The target is a DUF2383 domain-containing protein: MRTESTISTLNSLVKTTLDSMKGFKDAAEDAENTQFSALFSQFARERSEVASALQSEVRRLGGNPEDDSSFLAAAHRTFMDLKKAFTGSDDKAVIQEVERGEDYIKAKYETALRDADLDPSARDAVEKAYQSVKAGHDRASALKHSID

The starting binder is an 80-residue minibinder: SEEELEKLLEVREEIFEALEDFYAEAEEEYNEILANPEDPDADFKLKELKDAVKEINEIFDELLEEIEEKIEEVEEELSQ

The two are predicted to dock like this:
């Protein structure tokens, strides 16, 4: 019961983190400034590592780890492509949408950490993952503010 | 231009179609959750689905506002 609940929470975060990884990959492709593109590629790699760590924790608990992003991420990408169709693409818009997506993802981690039912070992893994997610979020937020 | 307005109206239609496609996916997920009432994670999955729908609604609302503003700008230009 508690272990199954913990596995479900971890797998939700795995899927959320894969969504974040894809969001950064998409941003790296969309960015015109090569420094922004390189930064977003670095964040995508970091999110891949975070997802792998959470997947390992799922396996340690005897679960089957999620391995694909969500249909939420697919819908978000479609909306962003449609936005580009009438506004054009620029790096400010790319950064703003990255920051929005990262706000959502950071909030998902914070909700999971407030869950009193997390197994202590899983909580430690989520806290470690959260530090990486928060660092990337704060960097994206700082980048957004620097282009104002 | 009238061509610009026609394109904006087409994109707005595509935005609504994308939302409908998302809701179709969400409804399928909802029905799958209901088809497995013995799943101890059913309530968790429903909450996750609700959160995803809420996020997409927020993204859609902002996008719709942006394209409506653009349409209004073009309509104003055509009326002058």
């Amino acid at each position: 019961m508690r272990t199954e609940s913990t596995i479900s929470t971890l797998n939700s975060l795995v899927k959320t983190t894969l969504d974040s990884m894809k969001g950064f990959k998409d941003a790296a492709e969309d960015a015109e400034n090569t420094q922004f593109s390189a930064l977003f590629s670095q964040f995508a790699r970091e999110r891949s590592e975070v997802a792998s760590a959470l997947q390992s924790e799922v396996r340690r608990l005897g679960g089957n780890p999620e391995d694909d992003s969500s249909f939420l991420a697919a819908a978000h990408r479609t909306f962003m492509d449609l936005k580009k169709a009438f506004t054009g693409s620029d790096d400010k818009a790319v950064i703003q949408e990255v920051e929005r997506g990262e706000d959502y993802i950071k909030a998902k981690y914070e909700t999971a950490l407030r869950d009193a039912d997390l197994d202590p070992s899983a909580r430690d893994a989520v806290e470690k993952a959260y530090q990486s997610v928060k660092a990337g979020h704060d960097r994206a937020s700082a980048l957004k503010h620097s282009i104002d | 231009s009238e061509e610009e307005l026609e394109k904006l109206l087409e994109v707005r239609e595509e935005i609504f179609e994308a939302l409908e496609d998302f809701y179709a996916e969400a409804e399928e997920e909802y029905n799958e959750i209901l088809a497995n009432p013995e799943d101890p994670d059913a309530d968790f999955k429903l909450k996750e689905l609700k959160d995803a729908v809420k996020e997409i609604n927020e993204i859609f609302d902002e996008l719709l506002e942006e394209i409506e503003e653009k349409i209004e700008e073009v309509e104003e230009e055509l009326s002058q």

The site lies along the target's helices. It has a hydrophobic strip, formed by F71, L72, A75, F79, L82 and F86, bordered by the polar S8, S12, H76 and Y104 and the positively charged K83, R100 and K108. The binder meets it with two helices joined by a loop. All structures and binding outcomes described here come from computation, and none has been measured.

The starting design is the current lead as trial 1 makes the substitutions I15F and E29L. On the binder's first helix, I15 rests against the target's F79 and L82, while E29 only grazes F71. Predicted affinity after the pair stands below that of the current lead. F15 reaches L82 and F86 instead of F79, and L29 settles against F71. The binder's D51 also loses its salt bridge to the target's K108, so the larger ring may be shifting the fit, though neither substitution is tested alone.

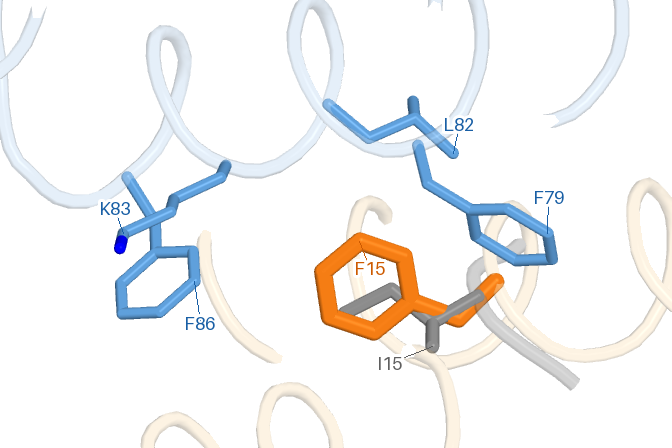
I15F beside target residues F79, L82, K83 and F86, with the old side chain in gray, the new one in orange and the target's residues in blue. In every panel, a dashed line is a polar contact in that particular model; the discussion ignores those that don't recur across predictions.

Trial 2 combines L19V, at a first-helix residue touching the target's F79, with P40R, at a loop residue just within reach of its E4. For this pair, modelled binding is steady, and the lead is unchanged. The shorter V19 has no lasting contact, while R40 forms a salt bridge with E4. The loss and the gain may cancel, or both may matter little.

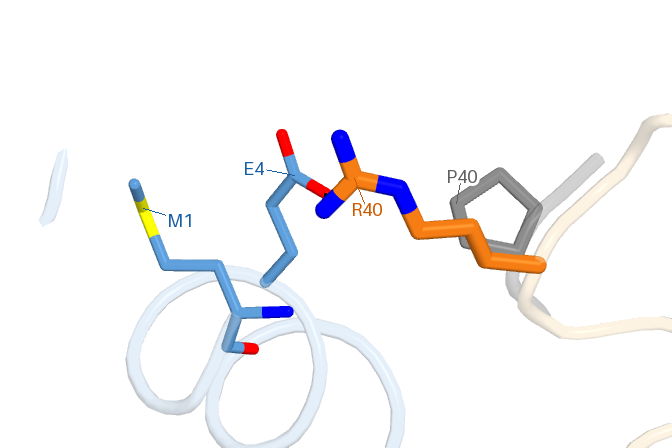
P40R with target residues M1 and E4.

Trial 3 introduces L8Q and E55L. The binder's L8 lies against the target's F86, and E55, on the second helix, against L72 and Y104. In this variant the predicted interaction is preserved, without displacing the lead. Both new residues keep the same partners. Position 55 probably works through the carbon portion of its side chain, which glutamate and leucine can each supply.

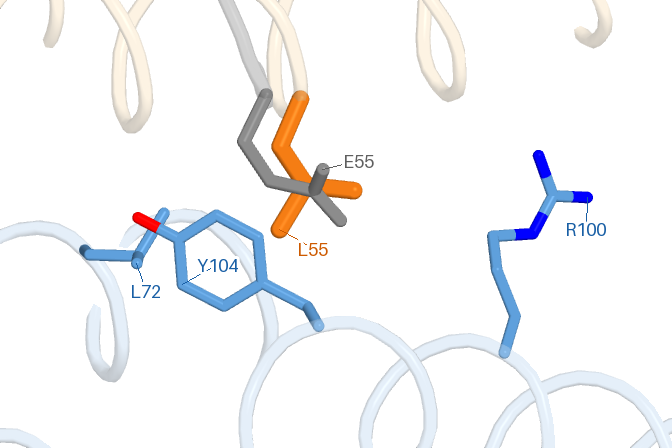
E55L with target residues L72, R100 and Y104.

Trial 4 alters the second helix with I59E, F60N and E62N. I59 touches the target's H76 and F79, F60 also touches F79, and E62 pairs with R100. Computed affinity after these substitutions falls below the current lead's. E59 adds a hydrogen bond to H76 and, like N60, stays against F79, but N62 loses the salt bridge. Polar groups are probably poor cover for an aromatic ring, and the lost charge pair may add to the cost.

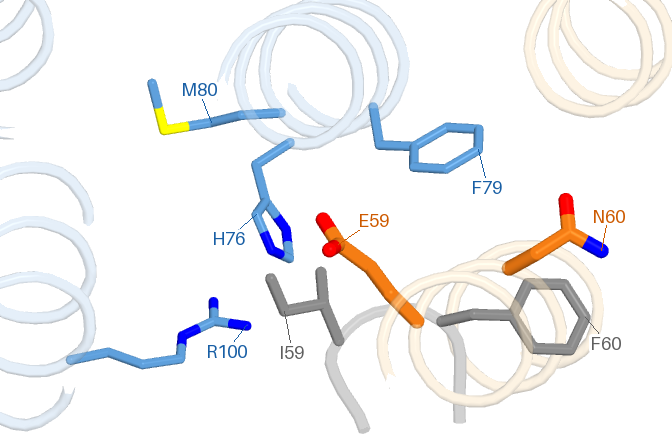
I59E and F60N with target residues H76, F79, M80 and R100.

Trial 5 pairs E14M with L63W. The binder's E14 touches the target's L82, and L63 nestles among F79, K83 and F86. Here predicted binding to the target is much lower. M14 retains L82, but W63 keeps only K83, and the binder's I15, L19 and F60 all come away from F79. Tryptophan seems too bulky for this space and may prop the helices apart.

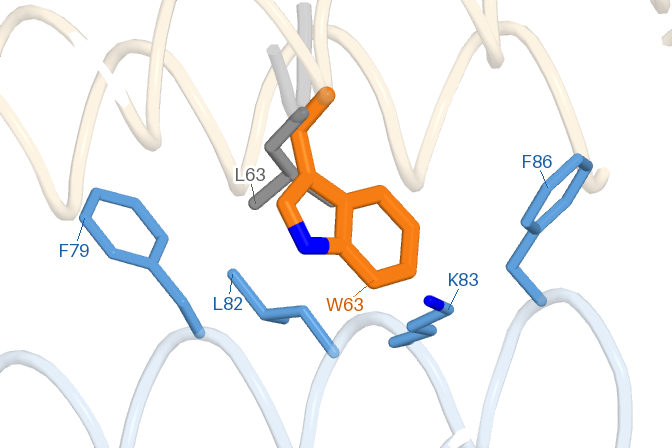
L63W with target residues F79, L82, K83 and F86.

Trial 6 makes E29Q, F60E and I67S, at binder residues that respectively graze the target's F71, touch F79 and touch F86. The modelled interaction is greatly weakened. Q29 remains marginal and S67 still meets F86, but E60 has no persistent contact, and the binder's salt bridges to K108 disappear. Making two hydrophobic positions polar plausibly undermines both the interface and the packing between the binder's own helices.

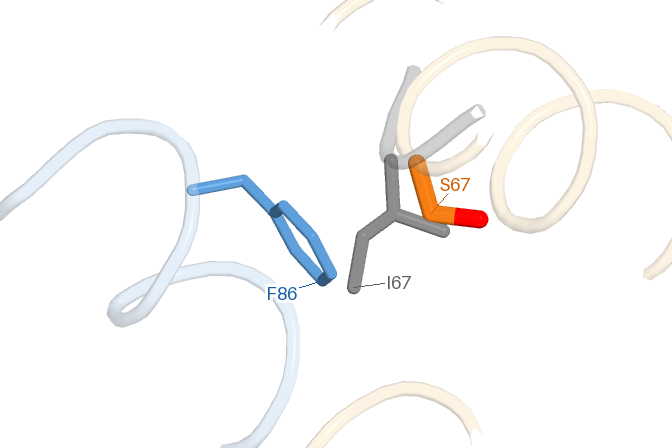
I67S with target residue F86, the old binder superimposed on the new pose.

Trial 7 brings in D41L, F44L and E66M. D41 hydrogen-bonds to the target's S8, F44 covers S8 and S12, and E66 pairs with K83 while touching F86. Expected affinity after these changes is below that of the current lead. L41 hardly reaches S8, L44 makes no regular contact, and M66 lies against K83 and F86. The binder's E48 also loses its hydrogen bond to S12. Weaker anchoring at the serines is a possible cause, but the three effects cannot be separated.

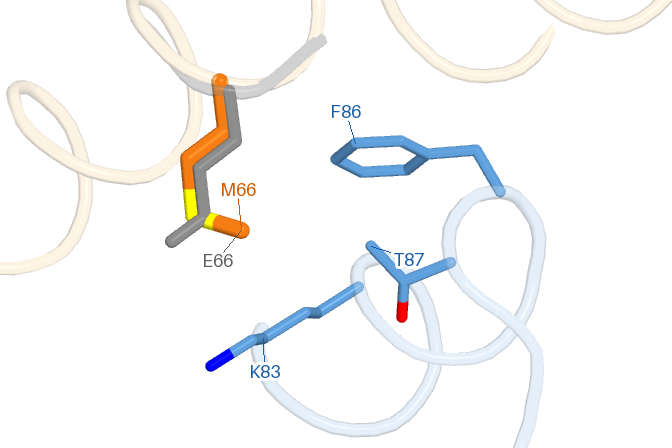
E66M with target residues K83, F86 and T87, the old binder superimposed on the new pose.

Trial 8 combines D51L, at the binder aspartate paired with the target's K108, with I59E, again beside H76 and F79. For this combination, computed binding is lower. L51 finds no stable partner, while E59 gains a hydrogen bond to H76 and a salt bridge to R100. Both variants carrying E59 have now lost ground, which suggests that these polar bonds do not repay the cost of stripping water from a carboxylate beside F79.

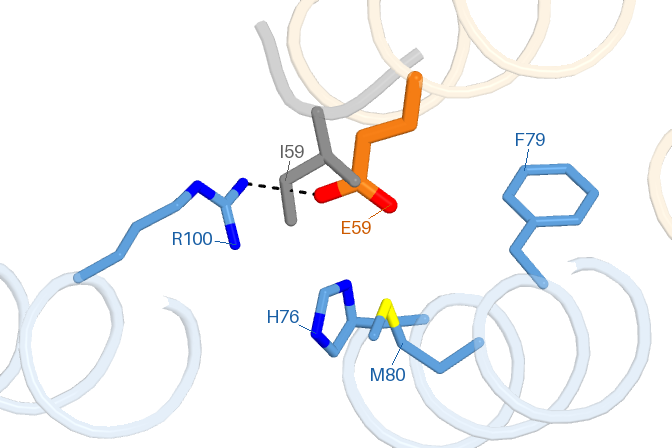
I59E with target residues H76, F79, M80 and R100.

Trial 9 makes E25V, D41Q and I56W. E25 touches the target's F71, D41 bonds to S8, and I56 sits among L72, A75 and F79. In this variant the predicted interaction is weakened. V25 and Q41 keep their partners, but W56 contacts F71 and A75, giving up L72 and F79. The large ring is the likeliest cause, since it may not fit where the compact isoleucine does.

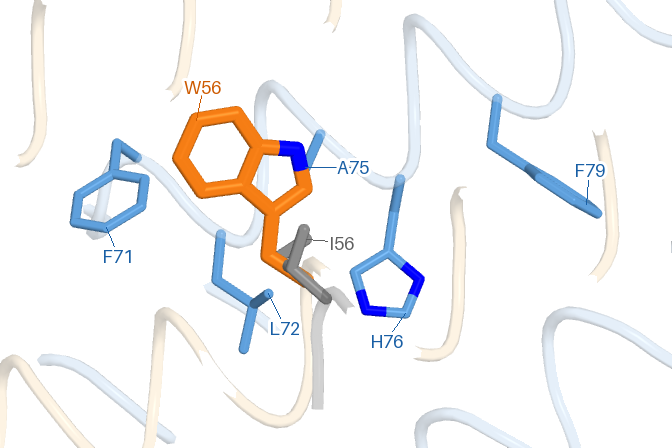
I56W with target residues F71, L72, A75, H76 and F79.

Trial 10 applies L63E and E66F. L63 touches the target's F79, K83 and F86, and E66 shares the latter two, pairing its charge with K83. Modelled affinity after the pair stands far below the current lead's. E63 takes over the salt bridge and still meets F79 but loses F86, which F66 touches. As at position 59, a new charge pair appears to be a poor exchange for a well-fitted aliphatic side chain.

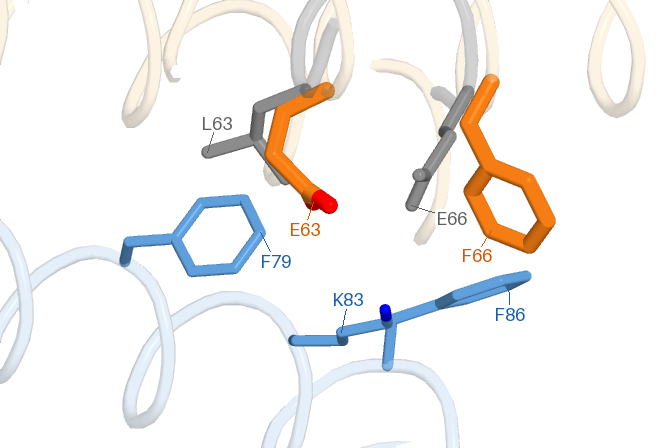
L63E and E66F with target residues F79, K83 and F86.

Trial 11 introduces E14Q, D51A and I59V, where the binder touches the target's L82, pairs with K108, and meets H76 and F79, respectively. For this set, predicted binding holds steady, and the lead stays. Q14 only brushes L82, A51 only brushes Y104, and V59 keeps F79. The D51 salt bridge thus looks dispensable in this setting, and valine probably serves at 59 because it remains branched and nonpolar.

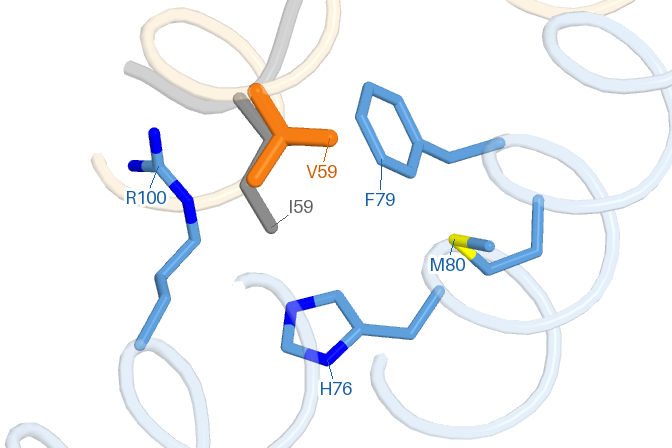
I59V with target residues H76, F79, M80 and R100.

Trial 12 pairs F44L with A52I on the second helix. F44 covers the target's S8 and S12, and the small A52 touches L72. In this variant the computed interaction is strengthened, and it becomes the current lead, carrying both substitutions forward. L44 keeps S8, I52 spans F71 and L72, and the binder's F22 gains A74 and T78. Isoleucine plausibly fills room that alanine leaves empty. F44L also appeared in the weaker trial 7, which points toward A52I without isolating it.

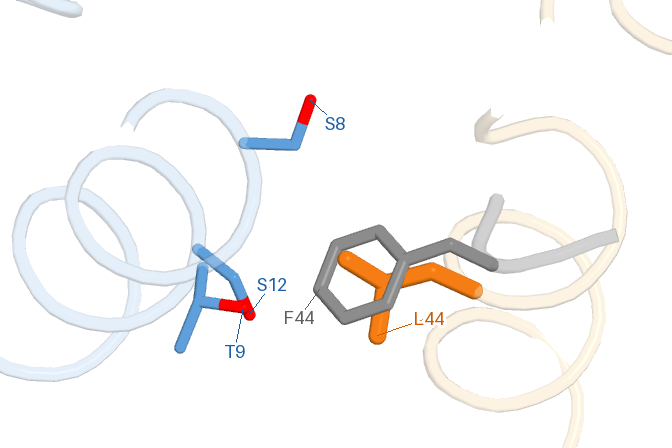
F44L with target residues S8, T9 and S12.

Trial 13 adds E29L and D51R to this lead, in which E29 rests against the target's F71 and D51 touches Y104 and pairs with K108. Predicted affinity after these substitutions stands far below the current lead's. No reliable bound structure emerges, so contacts cannot explain the result. Arginine near K108 would replace attraction with repulsion, a harsher change than the alanine tolerated earlier, although E29L was also part of the weaker trial 1.

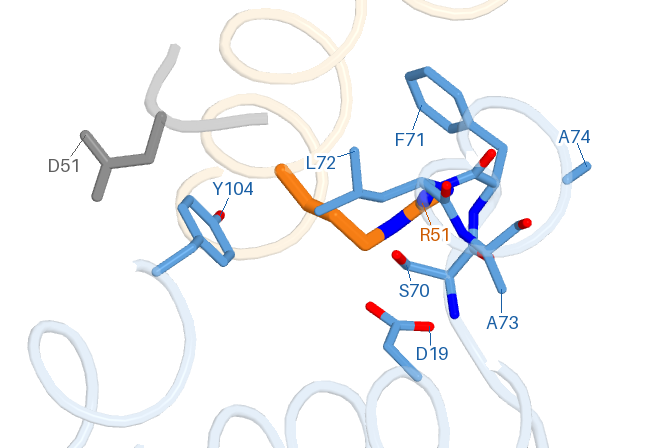
D51R with target residues including F71, L72 and Y104, the variant superimposed on the earlier design's pose.

Trial 14 makes V11E, A18I and I59F. V11 touches the target's A85, A18 skims T78 and L82, and I59 is enclosed by A75, H76, F79 and R100. For this trio, expected binding is much lower. The binder's placement is too uncertain to assign contacts. Crowding at 18 or 59, or a charge near the hydrophobic strip at 11, could each be responsible.

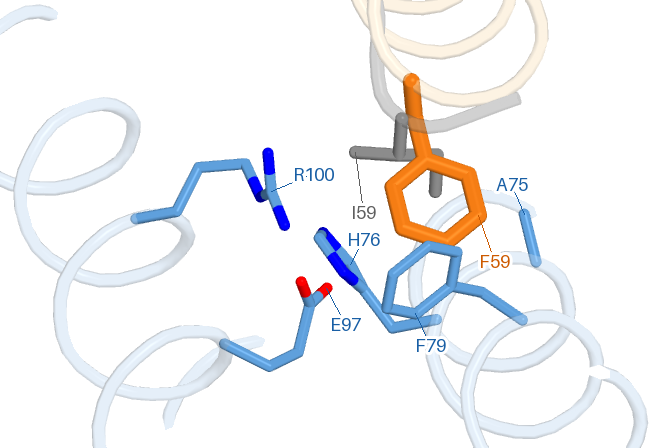
I59F with target residues A75, H76, F79, E97 and R100, the variant superimposed on the earlier design's pose.

Trial 15 combines V11P, E29D and E48Q. V11 and E29 touch the target's A85 and F71, and E48 hydrogen-bonds to S12. The predicted interaction is greatly weakened, and again the model yields no dependable arrangement. Proline may disrupt the first helix because it lacks a backbone amide hydrogen, while glutamine removes a negative charge near the target's K108.

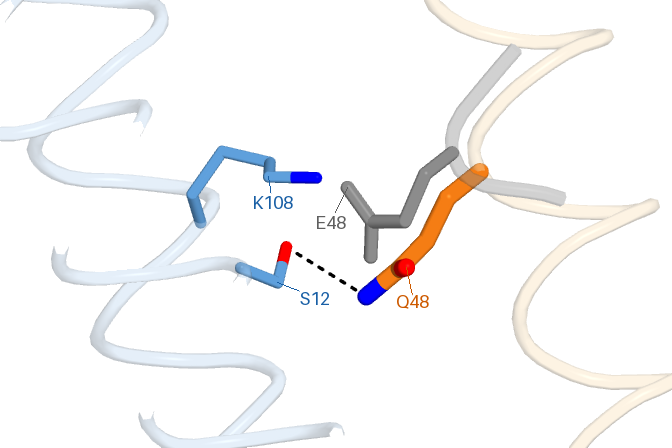
E48Q with target residues S12 and K108.

Trial 16 makes K47R, E48D and E66L on the second helix. K47 grazes the target's T111, E48 bonds to S12, and E66 pairs with K83 and touches F86. Computed affinity after these substitutions stands above that of the current lead, and all three are kept. R47 has no lasting contact, but D48 holds S12 and adds a salt bridge to K108. L66 lies against K83 and F86, while the binder's E62 takes up the charge pairing with K83. That handover may explain why leucine is accommodated here when methionine and phenylalanine appeared in weaker variants, though each came with different companion changes.

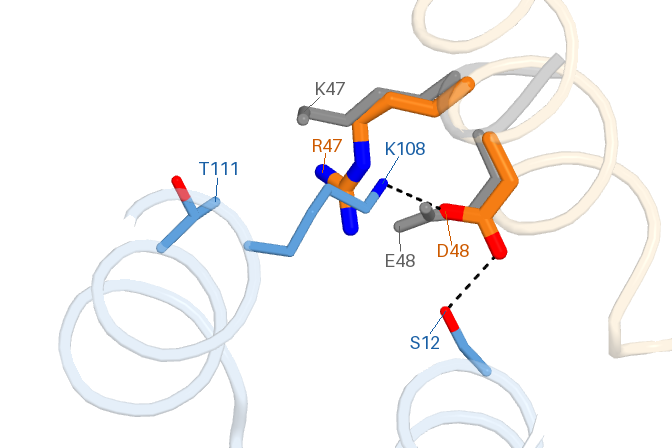
E48D and K47R with target residues S12, K108 and T111.

This last variant is the best overall, with a confidently modelled interface and predicted binding far stronger than at the start. It carries F44L, K47R, E48D, A52I and E66L: SEEELEKLLEVREEIFEALEDFYAEAEEEYNEILANPEDPDADLKLRDLKDIVKEINEIFDELLELIEEKIEEVEEELSQ

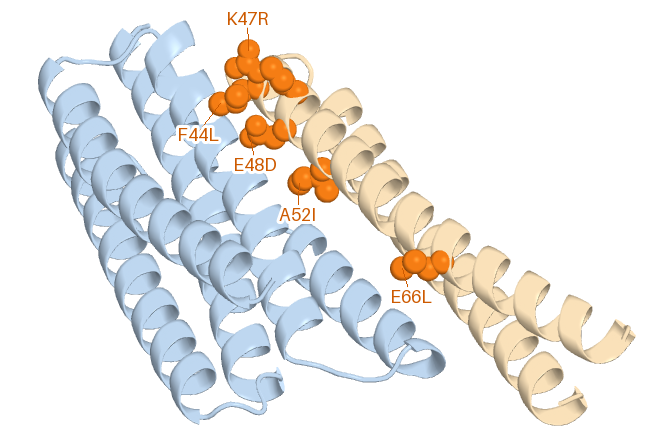
The final complex, with the target in pale blue, the binder in pale orange and the side chains that differ from the start as orange spheres.

The predictions favor a binder that covers the target's hydrophobic strip with medium-sized aliphatic side chains, mostly from its second helix. Binder I52 and I56 serve the F71 end, I59 and L63 cover F79, and L63, L66 and I67 gather around F86, with support from V11, I15 and F22 on the first helix. Valine appears acceptable at 59, and position 60 seems best left hydrophobic.

Along the border, the predictions favor acidic residues: binder D41 for the target's S8, D48 for S12 and K108, and E62 for K83 and R100. D51 also pairs with K108, though a variant with alanine there holds its ground. They disfavor large aromatics at 56, 59 and 63, carboxylates at 59, 60 and 63, a positive charge at 51, and proline within the first helix. Because every trial changes several residues, these preferences remain inferences, the best supported being those that recur, especially at positions 59, 60 and 63.